Tuning a nanobody against Csm2

Csm2 is a small subunit of type III CRISPR defence complexes, and the version here comes from Negativicutes. The site in question is a helical surface near the start of the chain, together with neighbouring loops and the chain's far end.

The target sequence is: MSTNLVDKAQSVIPSLMQDNRGDIKLKANQIRKFLSAVTTLTNKVNRYKMKHPHEKTLPDDLAAQVQYLRVKMAYQAGRDKAVKDFVEKAQLDAVICGIKNSIETYEKFARYMEALVAYHKYYGGKD

The starting nanobody is: EVQLLESGGGEVQPGGSLRLSCAASGFTFSDNVMSWYRQAPGKQREWVSTISTRGDATYAESVKGRFTISRDNAKNTLYLQMSSLRAEDTAVYYCAKIGPIIGGGRGKMNKYWGQGTLVTVKP

In silico complex, binder last:
């Protein structure tokens, strides 16, 4: 079990930047934008796994699309302090960098993104 | 009723170490995320560190590498080990229980506070 990433999400979300009313500044649409991109890639990974059931690694084009998530995140972080705070505290650049071409590590990352979204709602992130 | 009692504060020289404790009661400690906050004189309370129910920790950049948050779920106790202390670490340190939102539609993260323990790092 990847015990650290679900636990990490549980420590990250309560740590996020808050406004003076105590509300988490990161909005639900901001975090769901990243989850949507991840879901699209997960669907591609699942299709690849169905065609290559014994393969443990991603093909180069999917691995490149996974790494491009880091660019998308950096762009949004440059535009919004709450997104920057989230990307840094969740360590998303390092987590995605460490996927390389591993299907198993990609799937752990996808579950991490799901946990981040779940805890964001649980601790009162706004829609 | 949630009760949090911090202890372990005191005076220390720059570069010194202290260990803060927070005794918790009135809730199931092991089921709850816990945090440390601090408030320097004349400043707003600021977040220091958060620990998940299973021990994963996130730190403010200003304390990363110097402070370690930990918990003992069997003793209902939260800890903050502080090392390499600096004058800017001088503050009242507060233990906080972090709960989910209460009541539909508020969107406010619930924090329950202790009374605080004073840490003074001499100039």
């Amino acid at each position: 079990m990847s015990t650290n990433l679900v636990d990490k999400a549980q420590s990250v979300i309560p740590s996020l930047m808050q406004d003076n009313r105590g509300d988490i500044k990161l909005k639900a649409n901001q975090i769901r934008k990243f989850l949507s991109a991840v879901t699209t890639l997960t669907n591609k990974v699942n299709r690849y796994k169905m065609k290559h059931p014994h393969e443990k690694t991603l093909p180069d084009d999917l691995a490149a699309q996974v790494q491009y998530l880091r660019v998308k995140m950096a762009y949004q972080a440059g535009r919004d302090k709450a997104v920057k705070d989230f990307v840094e505290k969740a360590q998303l650049d390092a987590v995605i960098c460490g996927i390389k071409n591993s299907i198993e590590t990609y799937e752990k990352f996808a579950r991490y993104m799901e946990a981040l979204v779940a805890y964001h709602k649980y601790y009162g992130g706004k829609d | 009723e949630v009760q949090l009692l911090e202890s372990g504060g005191g005076e220390v020289q720059p570069g010194g170490s202290l260990r803060l404790s927070c005794a918790a009661s009135g809730f199931t400690f092991s089921d709850n995320v816990m945090s440390w906050y601090r408030q320097a004189p004349g400043k707003q309370r600021e977040w220091v560190s958060t620990i998940s129910t299973r021990g994963d920790a996130t730190y403010a950049e200003s304390v990363k590498g110097r402070f370690t948050i930990s918990r003992d779920n069997a003793k209902n106790t939260l800890y903050l080990q502080m090392s390499s202390l600096r004058a800017e670490d001088t503050a009242v340190y507060y233990c906080a229980k972090i709960g989910p939102i209460i009541g539909g539609g508020r969107g406010k993260m619930n924090k329950y506070w202790g009374q605080g323990t004073l840490v003074t790092v001499k100039p």

Every structure here is a prediction, and every statement about binding is inferred from those predictions, with nothing measured. Residues are numbered sequentially along each chain, not by an antibody scheme. Each mutant is compared with the baseline, the best design so far.

What does T58S do in the binder's CDR2 loop, where Thr58 hydrogen bonds to the target's Ser11 and rests against Ser11, Ser15 and Lys89? Predicted affinity falls, so threonine stays. Serine keeps the hydrogen bond but loses the packing, and the binder's Thr50 loses its bond to target Ser15. Threonine's extra methyl group probably helps seat this part of the loop.

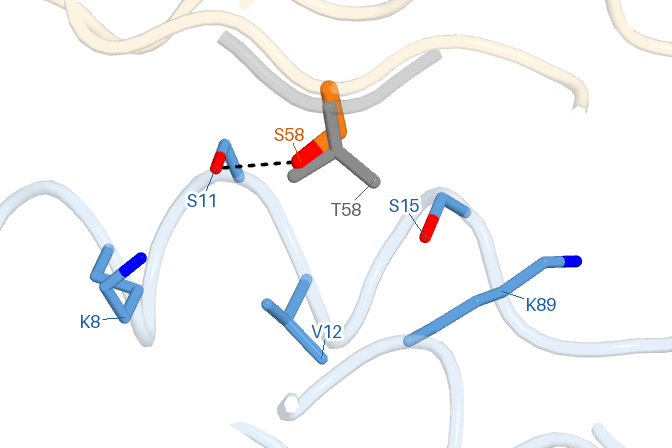
T58S near target Ser11, Ser15 and Lys89, with the old side chain in gray, the new one in orange and target residues in blue. These views use one predicted model apiece and draw its polar contacts as dashes; the description keeps to bonds found in a majority of the models.

How does S52F fare, replacing a small CDR2 serine that lies against the target's Gln10? The mutant is far less likely to bind, by the model, and is dropped. It cannot be placed reliably on the target, so there are no new contacts to read. A phenyl ring may simply be too large for the space.

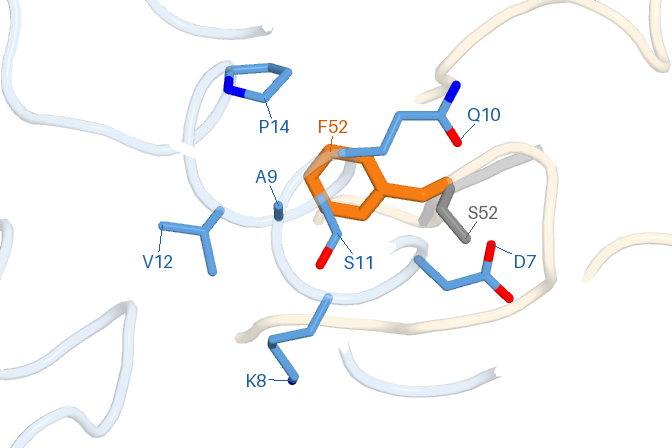
S52F laid onto the earlier design's pose, near target Asp7, Gln10 and Ser11.

What about G99L, at a CDR3 glycine that only grazes the target's Tyr123? Predicted affinity is about the same, and glycine stays. Leucine also just brushes that ring. Elsewhere, the binder's Tyr37 and Lys108 gain hydrogen bonds to target Gln18 and Asp23, while its Met109 comes away from Tyr123, so gains and losses may cancel.

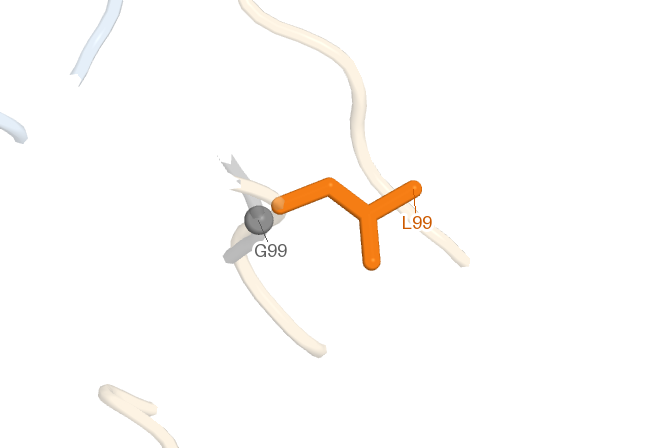
G99L, with no target residue close enough to be drawn.

What happens with D56A? In CDR2, Asp56 touches the target's Asp7 and Lys8, with a salt bridge to Lys8 and a hydrogen bond to Ser11. Predicted affinity rises, and this mutant becomes the baseline. Alanine gives up both polar links but still touches Asp7, and the backbone of binder Lys108 gains a hydrogen bond to target Asp23. A likely explanation is that holding a negative charge beside Asp7, partly shielded from water, costs more than the salt bridge repays.

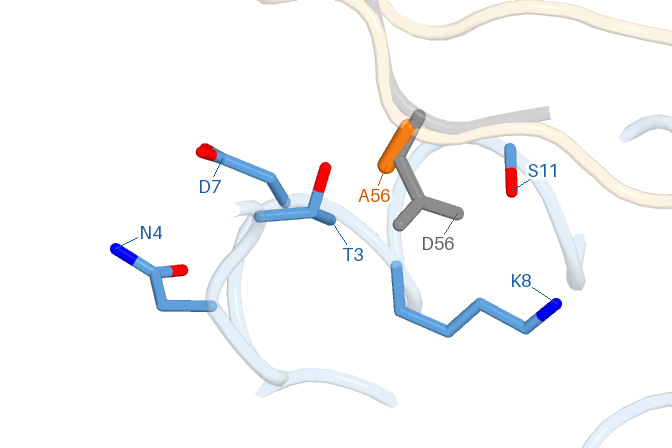
D56A beside target Asp7, Lys8 and Ser11.

What comes of G107N, where a CDR3 glycine skims the target from Gly22 to Ile24 and at Tyr123, Gly124 and Lys126? The mutant is about as likely to bind, by the model, and the baseline stands. Asparagine settles against target Lys126, a contact that apparently adds little.

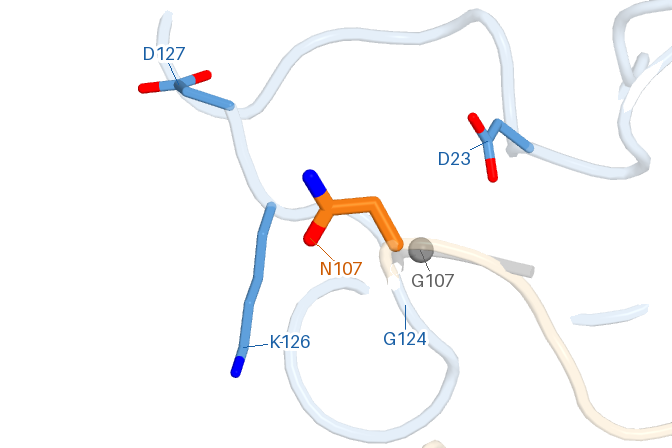
G107N near target Asp23, Gly124 and Lys126.

How does the design take T50H, given that Thr50 in CDR2 touches the target's Ser11 and hydrogen bonds to Ser15? Predicted affinity falls sharply, and threonine is kept. Histidine contacts target Ser11, Pro14 and Ser15 and bonds to the backbone of the last two. Binder Ala56 gains a backbone bond to Ser11, while binder Val33 loses touch with Pro14. These contacts do not explain so large a drop, though the ring may crowd the helix.

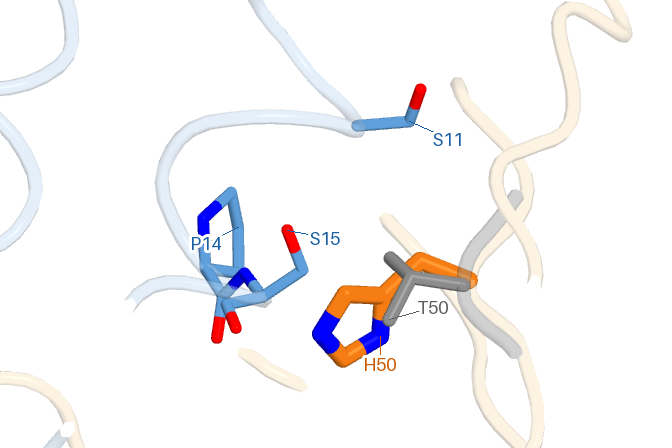
T50H against target Ser11, Pro14 and Ser15.

What does P100V do to a CDR3 proline that leans on the target's Tyr122? The mutant is more likely to bind, by the model, and the change joins D56A in the baseline. Valine reaches both Tyr122 and Tyr123. Binder Arg106 gains a hydrogen bond to the backbone of target Gly125, and binder Lys108 trades its backbone bond with Asp23 for a salt bridge, although binder Val33 leaves Pro14. A branched hydrophobic side chain plausibly suits the paired rings, and removing proline's constraint may let the loop settle differently.

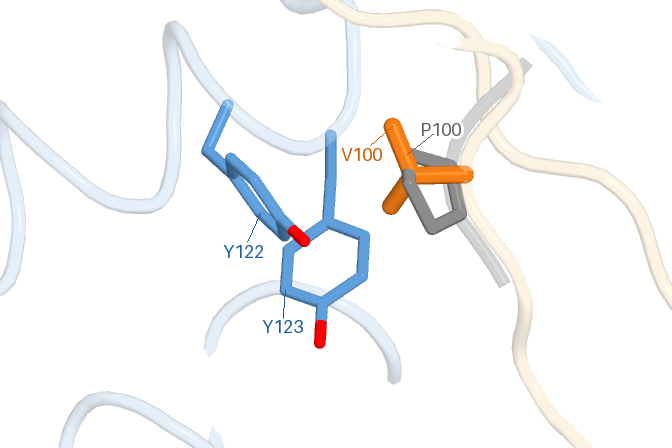
P100V beside target Tyr122 and Tyr123.

What if S52H puts a polar ring in place of the serine next to the target's Gln10? Predicted affinity falls steeply, so serine remains. Histidine touches target Asp7 and Gln10 and hydrogen bonds to the latter, but the binder's Thr53 loses its hydrogen bonds to Gln10 and its Val33 loses contact there too. Taken with S52F, this suggests that position 52 must stay small for its neighbours to reach the glutamine.

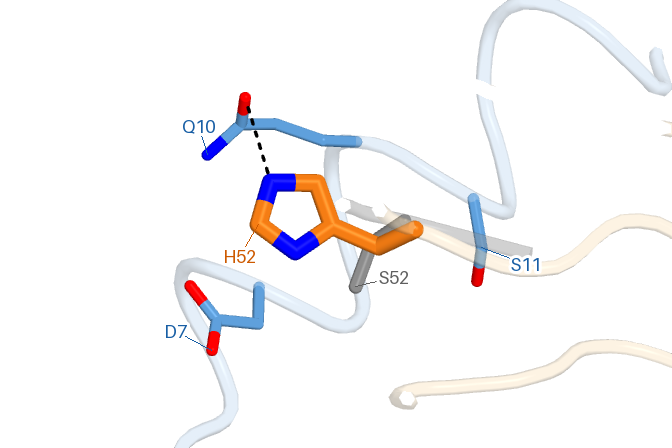
S52H with target Asp7, Gln10 and Ser11.

Does A57Y matter, at a CDR2 alanine whose backbone hydrogen bonds to the target's Lys8? Predicted affinity holds level, and alanine stays. Tyrosine makes the same bond and adds no steady contact, as might be expected at a position that works through its main chain.

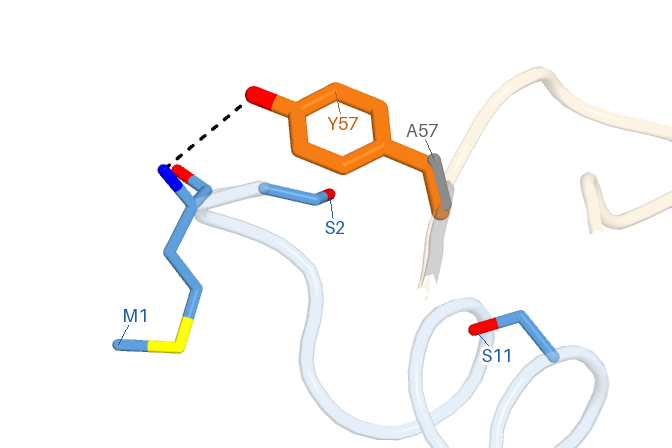
A57Y near target Met1, Ser2 and Ser11.

What does G107N do on the present baseline, where Gly107 shares a backbone-to-backbone hydrogen bond with the target's Gly124? This time predicted affinity rises, and the change is carried forward. Asparagine bonds to the backbone of target Tyr122, while binder Arg106 exchanges its bond to Gly125 for a salt bridge with target Asp23. The same change was neutral before P100V, so valine probably positions the loop to make use of it.

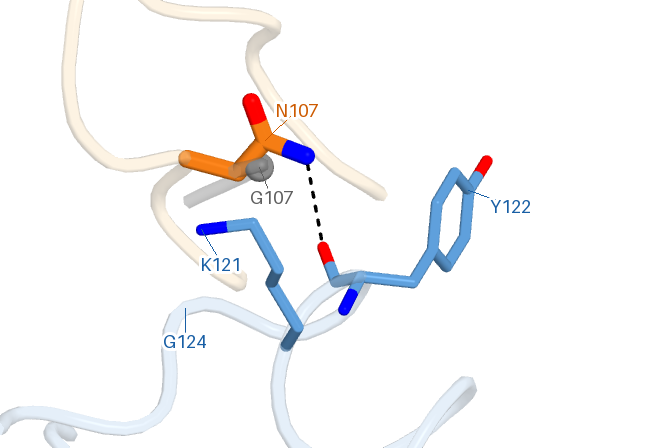
G107N near target Lys121, Tyr122 and Gly124.

What follows from R54Q, when Arg54 in CDR2 lies against the target's Asp7 and forms a salt bridge with it? The modelled chance of binding hardly moves, and arginine is retained. Glutamine still touches Asp7, and the binder's Ser52 and the backbone of its Ala56 pick up hydrogen bonds to that residue, perhaps making up for the lost charge pair.

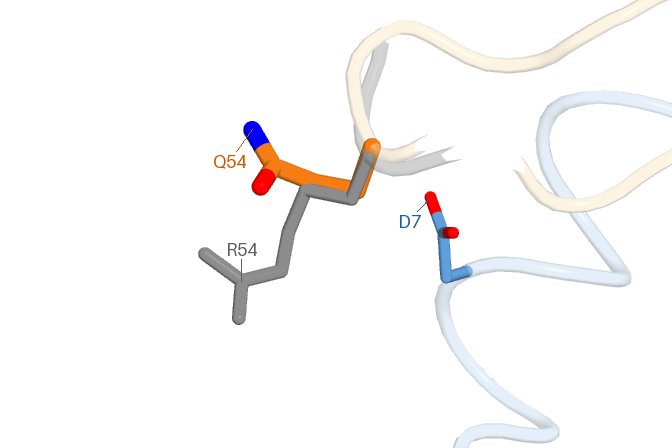
R54Q beside target Asp7.

How about T58V, with Thr58 now touching the target's Ser11 and Val12 and still hydrogen bonding to Ser11? Predicted affinity is essentially unchanged, as is the baseline. Valine sits against target Ser11 and Lys89, and the backbone of binder Ala56 gains a bond to Ser11. Serine, tried on an earlier baseline, keeps threonine's hydroxyl and does worse, while valine keeps its branched shape and does about as well. Shape seems to matter more here.

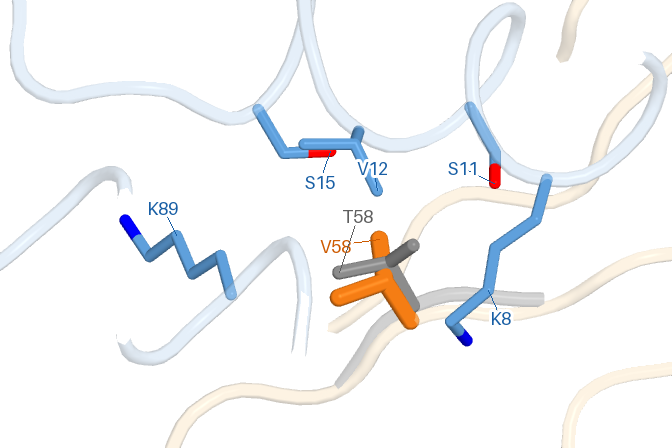
T58V among target Ser11, Val12 and Lys89.

What is the effect of T53E, where Thr53 in CDR2 holds the target's Gln10 through packing and through backbone and side-chain hydrogen bonds? By the model, binding is about equally likely, so threonine stays. Glutamate reproduces all of these contacts, suggesting that more than one polar side chain can partner the glutamine.

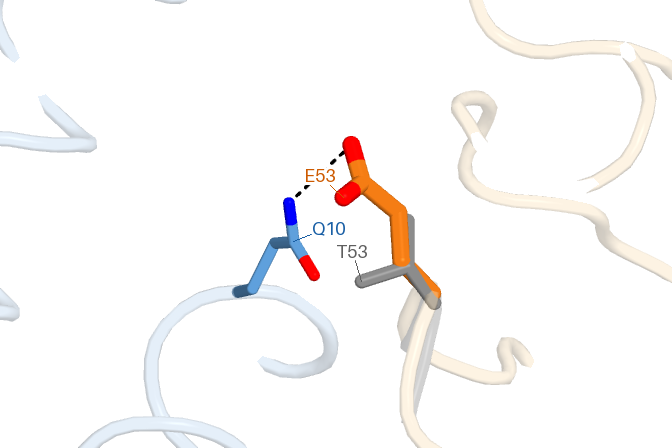
T53E beside target Gln10.

Where does K108V lead, given that Lys108 in CDR3 bonds to the backbone of the target's Arg21 and forms a salt bridge with Asp23? Predicted affinity stays much as it is, and the change is not taken up. Valine finds no lasting contact, while binder Ile98 gains one with target Tyr123. The lysine's links may be worth little because water competes for them, or because binder Arg106 also pairs with Asp23.

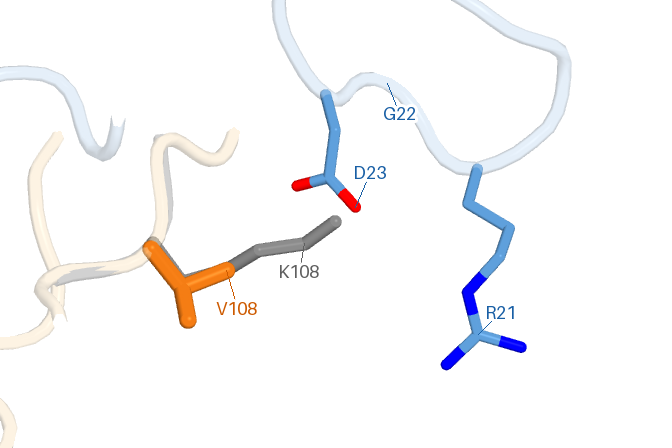
K108V near target Arg21, Gly22 and Asp23.

And R106K? Arg106 in CDR3 pairs with the target's Asp23, bonds to the backbone of Gly124, and lies against Gly124 and the similarly charged Lys126. The mutant is about as likely to bind as the baseline, by the model, and arginine remains. Lysine holds no steady contact, and binder Ile98 again meets target Tyr123. Losing the attractions may be offset by relief from the repulsion with Lys126.

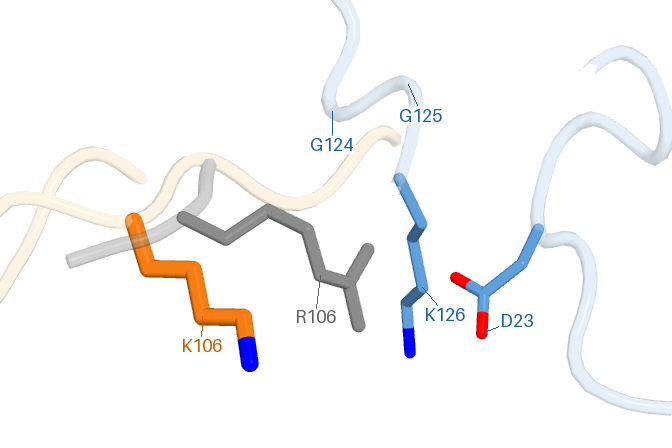
R106K near target Asp23, Gly124 and Lys126.

What does N107R do to the asparagine that bonds to the backbone of the target's Tyr122? Predicted affinity shows no real shift, so asparagine stays. Arginine rests on Tyr122 without that bond. Binder Ile98 gains contact with target Tyr123, while binder Arg106 loses its packing against Gly124 and Lys126. The new packing may stand in for the hydrogen bond, which does not appear essential.

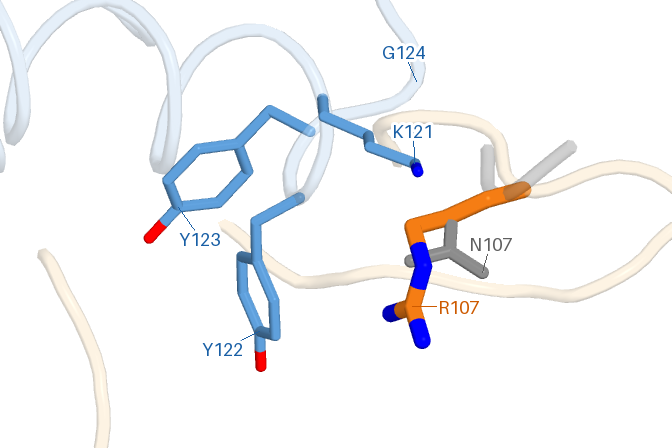
N107R beside target Lys121, Tyr122, Tyr123 and Gly124.

How does T50H fare on this baseline, with Thr50 still touching the target's Ser11 and bonding to Ser15? The mutant is less likely to bind, by the model, and is set aside. As before, histidine contacts target Ser11, Pro14 and Ser15 and bonds to the backbone of the last two, and binder Ala56 gains a bond to Ser11. The drop is smaller this time, but the added contacts again fail to explain it. Threonine may just fit the space better.

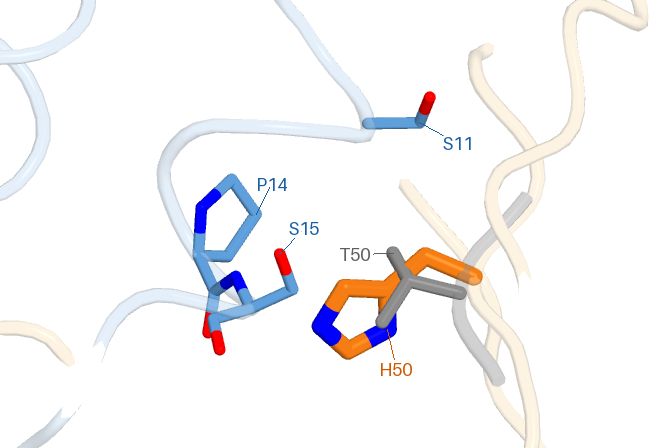
T50H with target Ser11, Pro14 and Ser15.

What about G104R, at a CDR3 glycine with no regular contact with the target? Predicted affinity is about level, and glycine is kept. Arginine finds no partner either, though binder Ile98 picks up target Tyr123. The new side chain probably points into solvent.

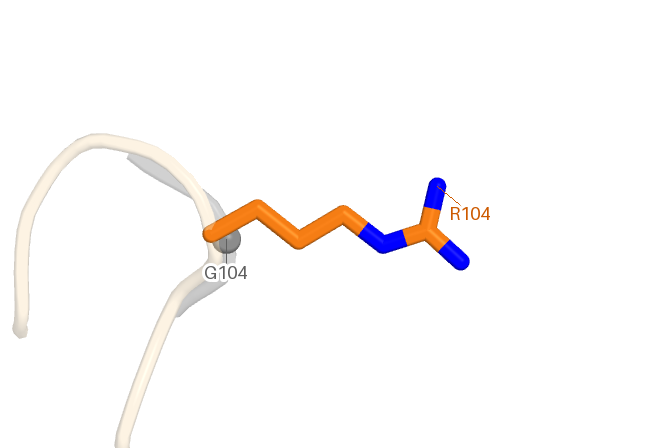
G104R, with no target residue near enough to be shown.

The best design overall carries D56A, P100V and G107N. By the model, it is far more likely to bind than the starting nanobody, and its interface is predicted with confidence.

Its sequence is: EVQLLESGGGEVQPGGSLRLSCAASGFTFSDNVMSWYRQAPGKQREWVSTISTRGAATYAESVKGRFTISRDNAKNTLYLQMSSLRAEDTAVYYCAKIGVIIGGGRNKMNKYWGQGTLVTVKP

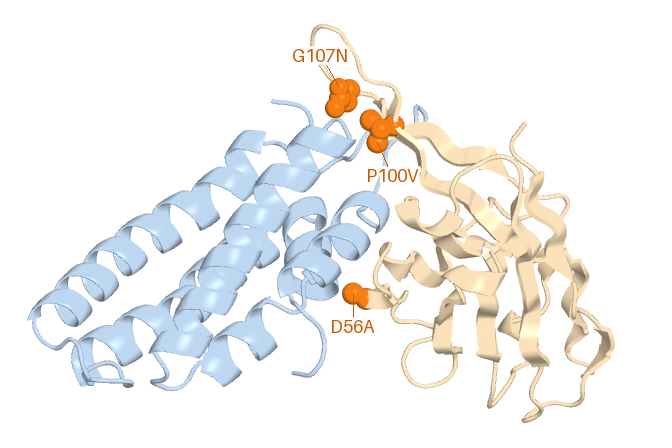
The whole final complex, with the target in pale blue, the binder in pale orange and the side chains changed by D56A, P100V and G107N as orange spheres.

Along the target's helix from Asp7 to Ser15, the predictions favor a close-fitting CDR2. That means threonine at binder position 50, a small serine at 52, a polar partner for target Gln10 at 53, alanine over aspartate at 56, and a branched threonine or valine at 58. The binder's Val33, Trp47, Ile98, Met109 and Lys111 also line the interface, but no mutant tests them.

In CDR3, the predictions favor valine at 100 against the target's Tyr122 and Tyr123 and, with that in place, a side chain at 107 that reaches Tyr122, either asparagine or arginine. The salt bridges from binder positions 54, 106 and 108 can each be given up singly at little predicted cost, and the larger side chains tried at 57, 99 and 104 bring no gain. The things to avoid are bulky rings at 50 and 52 and the loss of the branch at 58.